Nanobody design against the ribonuclease P protein component

The target is the ribonuclease P protein component from Planctomycetia: MVDPTSHRFGREKRIRKRAEFDRVYQSNVYVADEVLVVRGCRGETTRLGLSVSRKVGNAVERNRWKRRIREVFRLAYDRLPQGLDLVVRPRKGATCDFDLIASSLPLLAQRIARHLERTDG

The starting nanobody, numbered sequentially along its chain, is: QVQLVESGGGLVQAGGSLRLACIASGRSIDSLSVAWFRQAPGKEREFVAAIDDEGDNTYYGESVKGRFTISRDNAKNTVYLQMNRLKPEDTAVYFCAAVFGLGGGVPLRDEYVFWGQGTQVTVSS

Predicted starting complex, target first:
């Protein structure tokens, strides 16, 4: 039985369709630090897409990255800028560490929001 | 740890050209987004040109567009600023700045983490 709270990060907060990923990529707006690369565009609410490729590691390592990024996103949601579609991938060579991801993702999301404000003006 | 060293500054007559170099150490330049800023006496630092770490997309300040060209040479771990048709208004200290990734818009100074010490460019009339 799935924990009911796991659906709080369900389909409405996920970027799942290829066209939605393509729209984020086409914005060409991105920021990065040593842990993550975040691409973004405007959306109705803030949503997360994951881009964790086979280059990151085996299935266990990829699932660990996905789980930790999702958990950080869920825990930080109320502190994130709203109205962003975010596609997140690990930086090449980064360590999959919850605390590093938790420090990285909210700051990068804020930088995405500032970039989008400038390009709108 | 990333260190940036600028070179190629100097005195040049109006209409002339200079080529600045920003040599990086501690990390490969191909993982960095790099920009040039300049500061004239009594003024704030002004964005000049930027090159991102993906696809080598370039961005230019309005006052230098068409005259300056930014480029990257990964083999030499160096970013260049070719400055043509120089004007007295281009007189400034030029700073190289870098960050681990930044693209898709006009850069802001506070988005760059690593900074060089600067090189003086003086354009005489």
């Amino acid at each position: 039985m799935v924990d009911p709270t796991s659906h709080r990060f369900g389909r409405e907060k996920r970027i799942r369709k290829r066209a939605e990923f393509d729209r984020v990529y086409q914005s060409n707006v991105y920021v990065a630090d040593e842990v993550l690369v975040v691409r973004g565009c405007r959306g109705e609410t803030t949503r997360l897409g994951l881009s964790v490729s086979r280059k990151v590691g085996n299935a266990v390592e990829r699932n660990r990255w996905k789980r930790r990024i999702r958990e950080v996103f869920r825990l930080a949601y109320d502190r994130l800028p709203q109205g962003l579609d975010l596609v997140v991938r690990p930086r090449k060579g980064a360590t999959c560490d919850f605390d590093l991801i938790a420090s990285s993702l909210p700051l990068l999301a804020q930088r995405i929001a500032r970039h989008l404000e400038r390009t709108d003006g | 740890q990333v260190q940036l060293v600028e070179s190629g500054g100097g005195l040049v007559q109006a209409g002339g050209s200079l080529r600045l170099a920003c040599i990086a150490s501690g990390r490969s330049i191909d993982s960095l987004s790099v920009a040039w800023f300049r500061q004239a006496p009594g003024k704030e630092r002004e964005f000049v040109a930027a090159i991102d770490d993906e696809g080598d997309n370039t961005y230019y300040g309005e006052s230098v567009k068409g005259r300056f060209t930014i480029s990257r040479d990964n083999a030499k771990n160096t970013v260049y600023l070719q400055m043509n048709r120089l004007k007295p208004e281009d007189t400034a200290v030029y700073f190289c700045a870098a960050v681990f990734g930044l693209g898709g818009g006009v850069p802001l100074r506070d988005e760059y983490v690593f900074w060089g010490q600067g090189t003086q460019v003086t354009v005489s009339s």

All structures and binding effects here are computed predictions, not measurements.

Round 1. In the binder's CDR3 loop, glutamine goes in place of Gly105, which grazes target His115 and Thr119, and isoleucine in place of Leu108, which rests against target Arg118. Under these substitutions, predicted affinity goes down, and the starting sequence remains the working design. No reliable bound arrangement emerges. Glutamine may crowd the loop, or isoleucine may fit Arg118 less well.

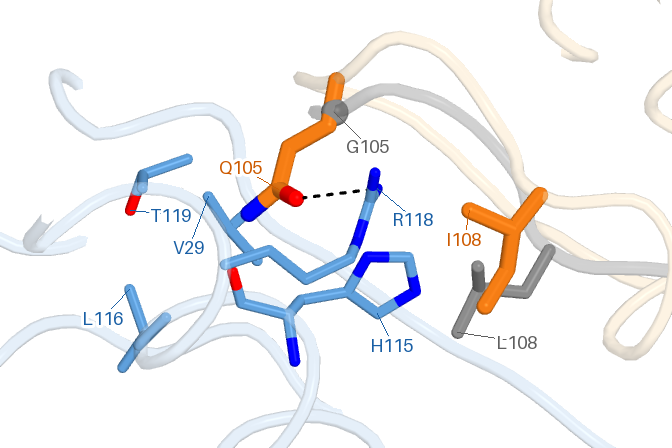
Gln105 and Ile108 near target His115, Arg118 and Thr119, with old side chains gray, new ones orange and target residues blue. These views use one predicted model apiece and draw its polar contacts as dashes; the discussion ignores those that don't recur across predictions.

Round 2. The binder takes leucine in place of Ser31, serine in place of Glu54, alanine in place of Gly101 and asparagine in place of Asp110. On the target, Ser31 hydrogen-bonds through backbone to Arg91, Gly101 pairs backbones with Ala32, Glu54 contacts Tyr30 and forms salt bridges with Arg39 and Arg89, and Asp110 bridges to Arg114. My read is a probable loss in affinity. The complex cannot be modelled with confidence, perhaps because acids facing arginines have been removed.

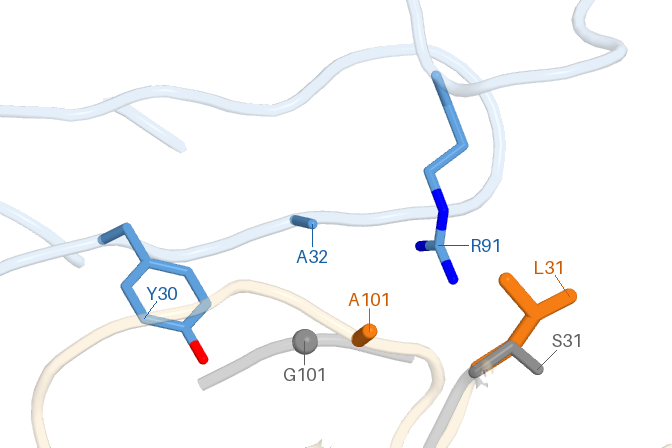
Ala101 and Leu31, overlaid on the earlier pose, with target Tyr30, Ala32 and Arg91.

Round 3. We put phenylalanine in place of Ser31, serine in place of Gly101, asparagine in place of Leu102 and threonine in place of Gly105. The old residues meet target Arg91, Ala32, His115 and, lightly, His115 and Thr119, respectively. The prediction is a regression from the working design. Placement is uncertain, but polar asparagine may be a poor substitute for leucine's nonpolar contact.

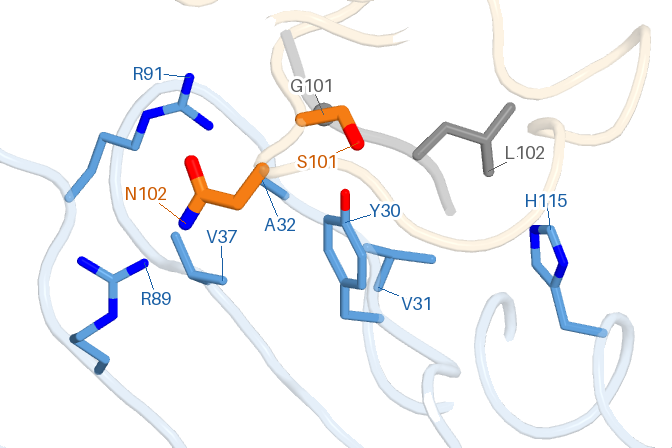
Ser101 and Asn102 with target Tyr30, Val31, Ala32 and His115.

Round 4. Alanine goes in place of Gly105, beside target His115 and Thr119, and glutamate in place of Asp110, the partner of target Arg114. The binder is now expected to bind less readily. No dependable pose explains why. Both changes are conservative, so either the loop's flexibility or the reach of its acid may be finely tuned.

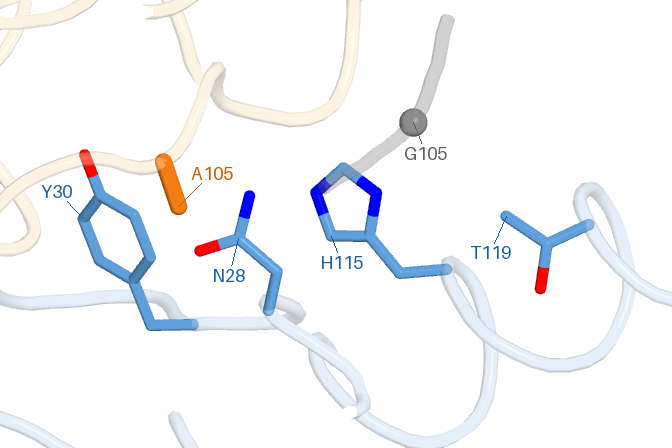
Ala105, overlaid on the earlier pose, near target His115 and Thr119.

Round 5. The binder receives glycine in place of Ser33, aspartate in place of Glu54, glutamate in place of Gly103 and glutamine in place of Glu111. The first three old residues touch target Tyr30, Ser33 only faintly and Gly103 backbone to backbone. Glu111 hydrogen-bonds to target His115 and forms a salt bridge with Arg118. Under this set, computed affinity falls. The binding mode is unresolved, though neutralizing Glu111 is a plausible cost.

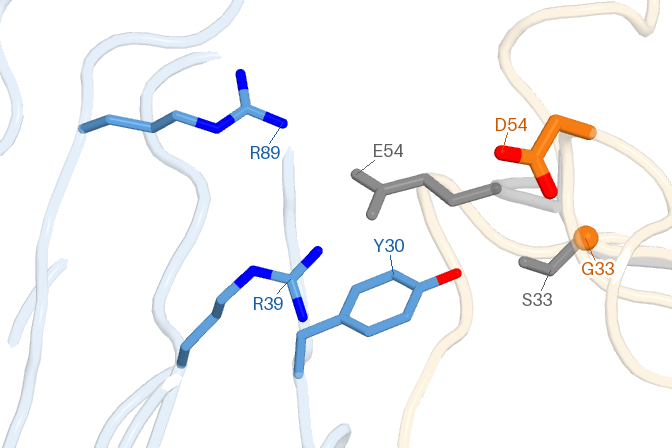
Asp54 and Gly33, overlaid on the earlier pose, with target Tyr30, Arg39 and Arg89.

Round 6. We try glycine in place of Asp52 and tyrosine in place of Asp53, both in CDR2, with threonine in place of Val106. Asp52 brushes target Tyr30, Asp53 hydrogen-bonds to it, and Val106 makes a backbone hydrogen bond to target Arg118. I read the prediction as a loss in affinity. Without a trustworthy pose, we can only suspect that Tyr30 misses its aspartate partner.

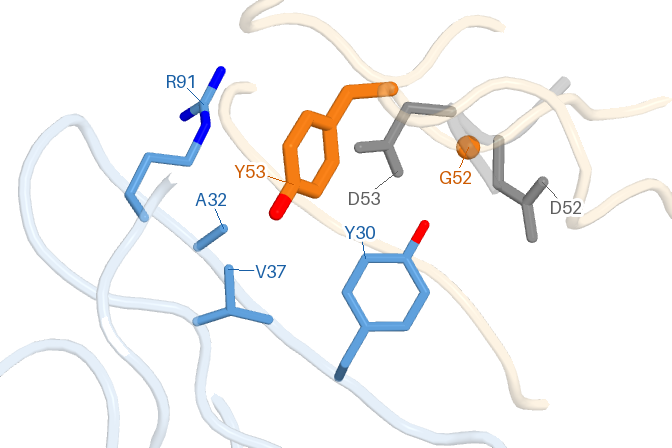
Tyr53 and Gly52 with target Tyr30, Ala32, Val37 and Arg91.

Round 7. Serine goes in place of Asp53, tyrosine in place of Leu102, asparagine in place of Gly103 and aspartate in place of Gly105. Asp53 and Gly103 hydrogen-bond with target Tyr30, while the other two touch target His115. This is a predicted step back, so the starting sequence is still the working design. No convincing complex forms in the model, and no single substitution can be blamed.

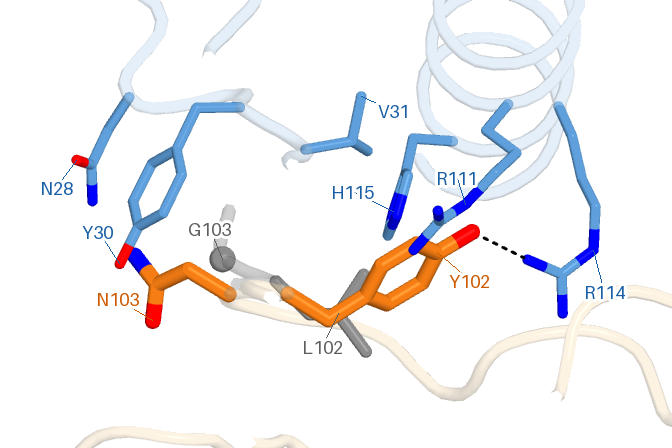
Tyr102 and Asn103 with target Asn28, Tyr30, Val31 and His115.

Round 8. The binder takes aspartate in place of Ser31, methionine in place of Leu102 and tryptophan in place of Leu108. The old residues contact target Arg91, His115 and Arg118, respectively. It is now predicted to bind far more readily, and becomes the working design. Asp31 forms a salt bridge with Arg91, Met102 reaches target Val31 as well as His115, and Trp108 lies across Arg114, His115 and Arg118. Binder Glu111 gains a bridge to target Arg111, while Glu54 lets go of Tyr30 and Arg39. Charge pairing and a broad aromatic ring against a basic helix probably both help.

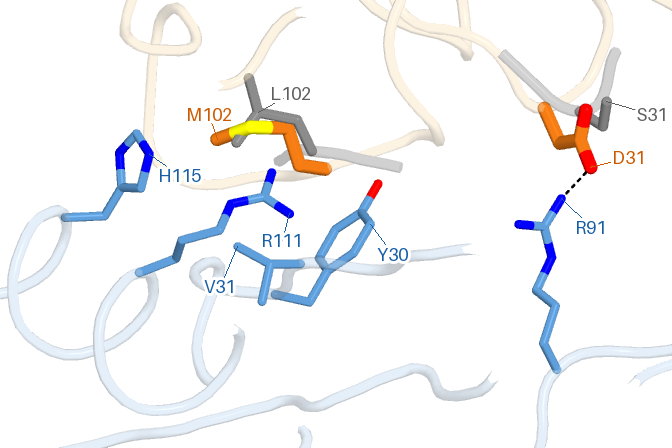
Met102 and Asp31 with target Val31, Arg91 and His115.

Round 9. We put asparagine in place of Asp52, histidine in place of Glu54, leucine in place of Phe100 and leucine in place of Arg109. Only Phe100 has steady contacts, with target Ala32, Asp33, Glu34 and Arg91. Under these substitutions, predicted affinity goes up, and all are carried forward. Leu100 keeps the same neighbors, Asn52 and His54 skim target Tyr30, and Leu109 makes no lasting contact. Binder Gly101 shows a steady backbone bond with Ala32, but the contacts otherwise explain little.

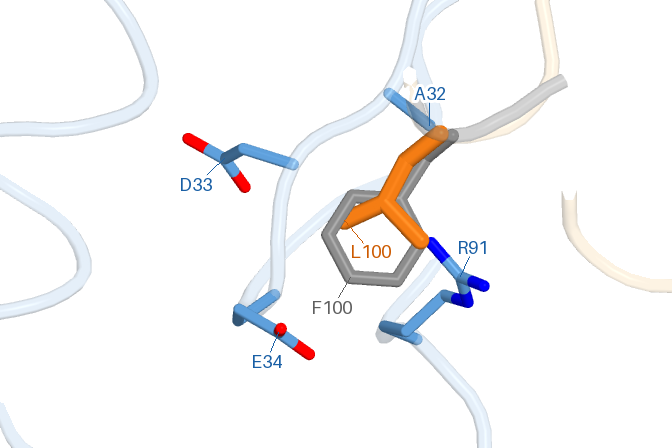
Leu100 with target Ala32, Asp33, Glu34 and Arg91.

Round 10. Serine goes in place of Asp31, alanine in place of Ser33, phenylalanine in place of Leu100 and glutamine in place of Pro107. Asp31 and Leu100 both engage target Arg91, Pro107 grazes target His115 and Arg118, and Ser33 has no steady partner. My read is that affinity probably drops. Ser31 only brushes Arg91, Phe100 loses it, and Ala33 and Gln107 hold nothing steadily. Elsewhere, CDR3 trades backbone bonds to target Asn28 and Arg118 for other contacts. The looser hold on Arg91 is a likely cause.

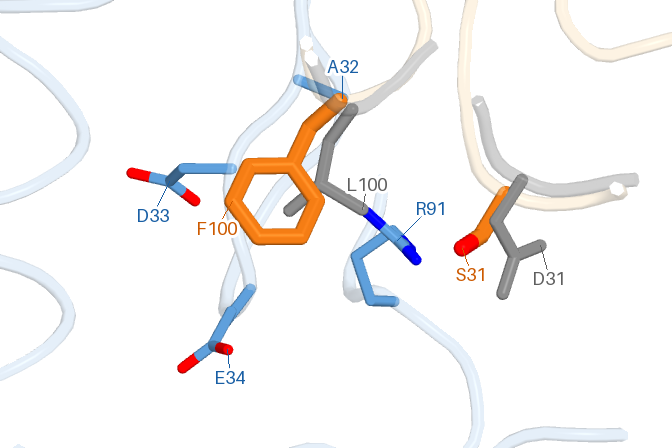
Phe100 and Ser31 with target Ala32, Asp33, Glu34 and Arg91.

Round 11. The binder receives tyrosine in place of Asp31, which bridges to target Arg91, and asparagine in place of Gly101, which pairs with the backbone of target Ala32. The prediction is a large regression from the working design. The pose is unreliable, but tyrosine cannot supply aspartate's charge, which may account for part of the loss.

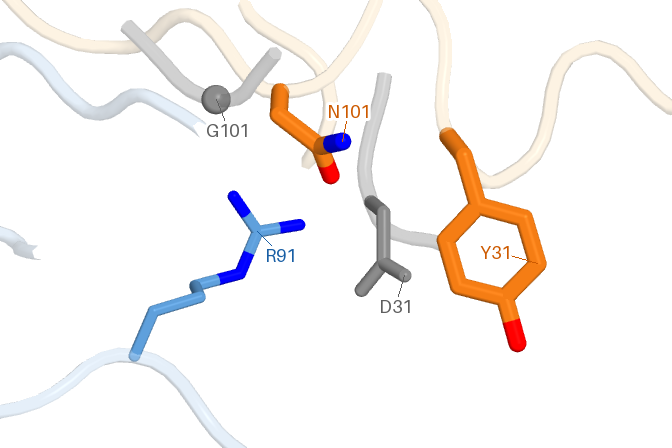
Asn101 and Tyr31 with target Arg91.

Round 12. We try proline in place of Asp53, glutamate in place of Pro107 and glutamine in place of Glu111. Asp53 holds target Tyr30, Pro107 skims target His115 and Arg118, and Glu111 bonds with target Arg111 and His115. The binder is expected to bind much less readily. With no credible pose, the suspects are the lost acids at 53 and 111 and the altered backbone constraints from adding and removing proline.

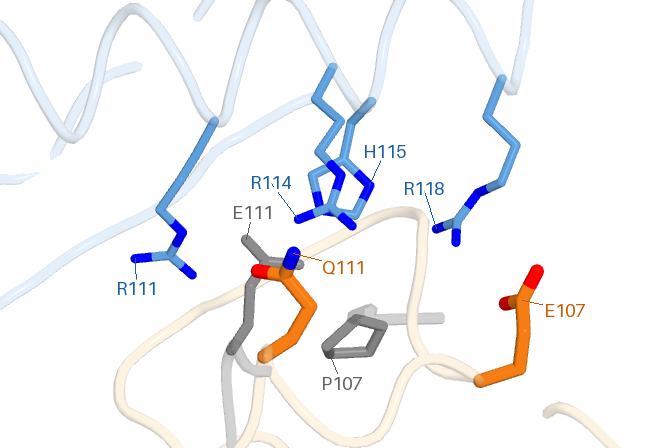
Gln111 and Glu107, overlaid on the earlier pose, with target Arg111, Arg114, His115 and Arg118.

Round 13. Glutamate goes in place of Gly101 and asparagine in place of Gly103. These glycines pair with the target's backbone at Ala32 and Tyr30, respectively. Under this pair, predicted affinity rises sharply, giving a new working design. Both backbone bonds survive, and both new residues lie against Tyr30. Glu101 adds salt bridges to target Arg89 and Arg91, and Asn103 hydrogen-bonds to the backbone of target Asn28. Binder Asn52 and Asn57 gain bonds to Tyr30 and Asn28, while Met102 loses its packing. The new side chains probably reinforce the existing strand pairing. Asn103 also appeared in round 7, so its company seems to matter.

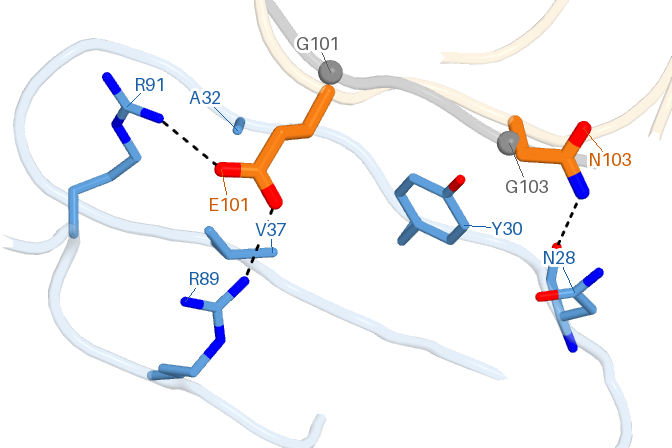
Glu101 and Asn103 with target Asn28, Tyr30, Ala32, Arg89 and Arg91.

Round 14. The binder takes proline in place of Asp31, glycine in place of Asp53 and leucine in place of Glu111. These acids engage target Arg91, Tyr30, and Arg111 with His115, respectively. I read this as a probable large loss in affinity. The model cannot settle on a complex, plausibly because polar anchors disappear across the whole interface.

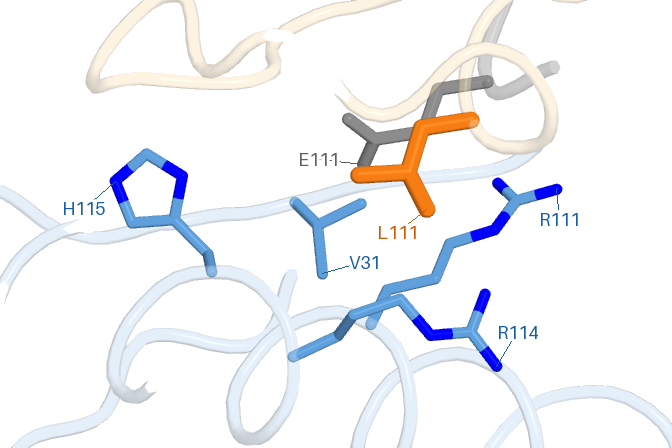
Leu111 with target Val31, Arg111, Arg114 and His115.

Round 15. We put aspartate in place of Asn57, glutamine in place of Asn103, serine in place of Gly104 and serine in place of Asp110. Both asparagines hydrogen-bond to target Asn28, Gly104 bonds through backbone to target His115, and Asp110 bridges to target Arg114. The computed result falls far below the working design. The new contacts are uncertain, but glutamine may overreach at 103, and serine cannot replace the charge at 110.

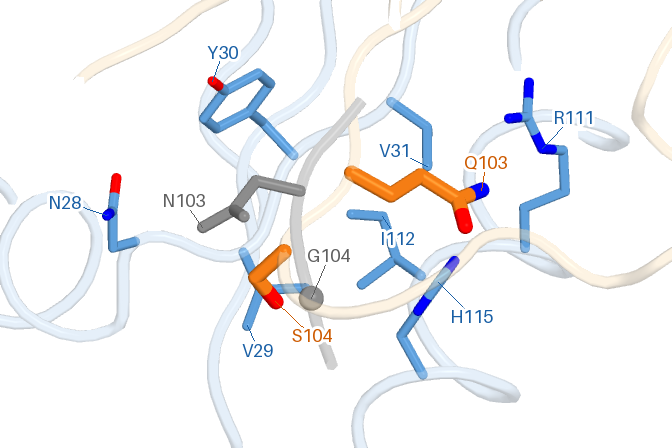
Gln103 and Ser104, overlaid on the earlier pose, with target Asn28, Tyr30 and His115.

Round 16. Isoleucine goes in place of Val99, glycine in place of Glu101, serine in place of Asn103 and glutamate in place of Val106. On the target, Val99 brushes Arg111, Glu101 bridges to Arg89 and Arg91, Asn103 holds Asn28 and Tyr30, and Val106 meets Arg118. The binder is now predicted to bind far less readily. No firm pose results, and removing the side chains gained in round 13 is a likely reason.

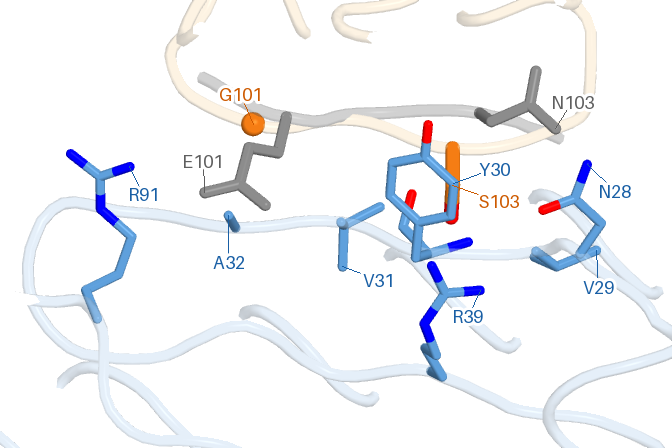
Gly101 and Ser103, overlaid on the earlier pose, with target Asn28, Tyr30, Ala32 and Arg91.

The best design overall comes from round 13 and also carries the substitutions of rounds 8 and 9. Its interface is confidently modelled, and it is predicted to bind far better than the start.

Its sequence is: QVQLVESGGGLVQAGGSLRLACIASGRSIDDLSVAWFRQAPGKEREFVAAINDHGDNTYYGESVKGRFTISRDNAKNTVYLQMNRLKPEDTAVYFCAAVLEMNGGVPWLDEYVFWGQGTQVTVSS

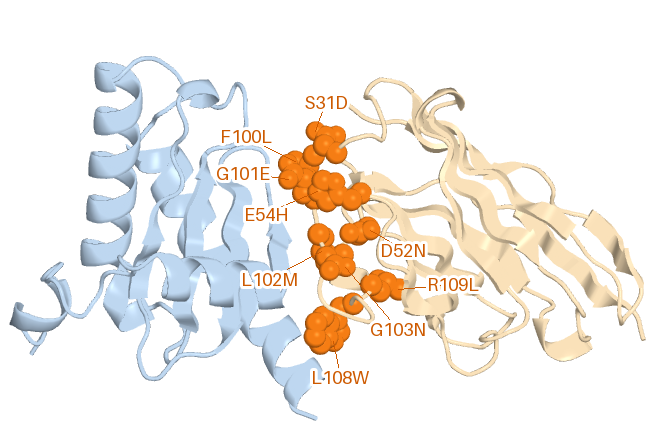
The final complex, with the target pale blue, the binder pale orange and side chains that differ from the start as orange spheres.

What does this target want? The predictions favor acids facing its arginines: binder Asp31 at Arg91, Glu101 at Arg89 and Arg91, Asp110 at Arg114, and Glu111 at Arg111. Along the target's strand, they favor backbone pairing from binder positions 101 and 103, with short polar side chains (Asn52, Asp53, Asn57 and Asn103) bonding to target Tyr30 and Asn28. They also favor nonpolar cover, with Leu100 against target residues 32 to 34 and Arg91, and Trp108 and Val106 against the helix bearing Arg118.

The predictions argue against neutral residues at binder positions 31, 110 and 111, and against replacing Asp53 or Gly105. Simply keeping every acid is not the rule, since Asp52 and Glu54 go in a design that improves. Because substitutions always come in groups, these preferences remain inferences about individual positions.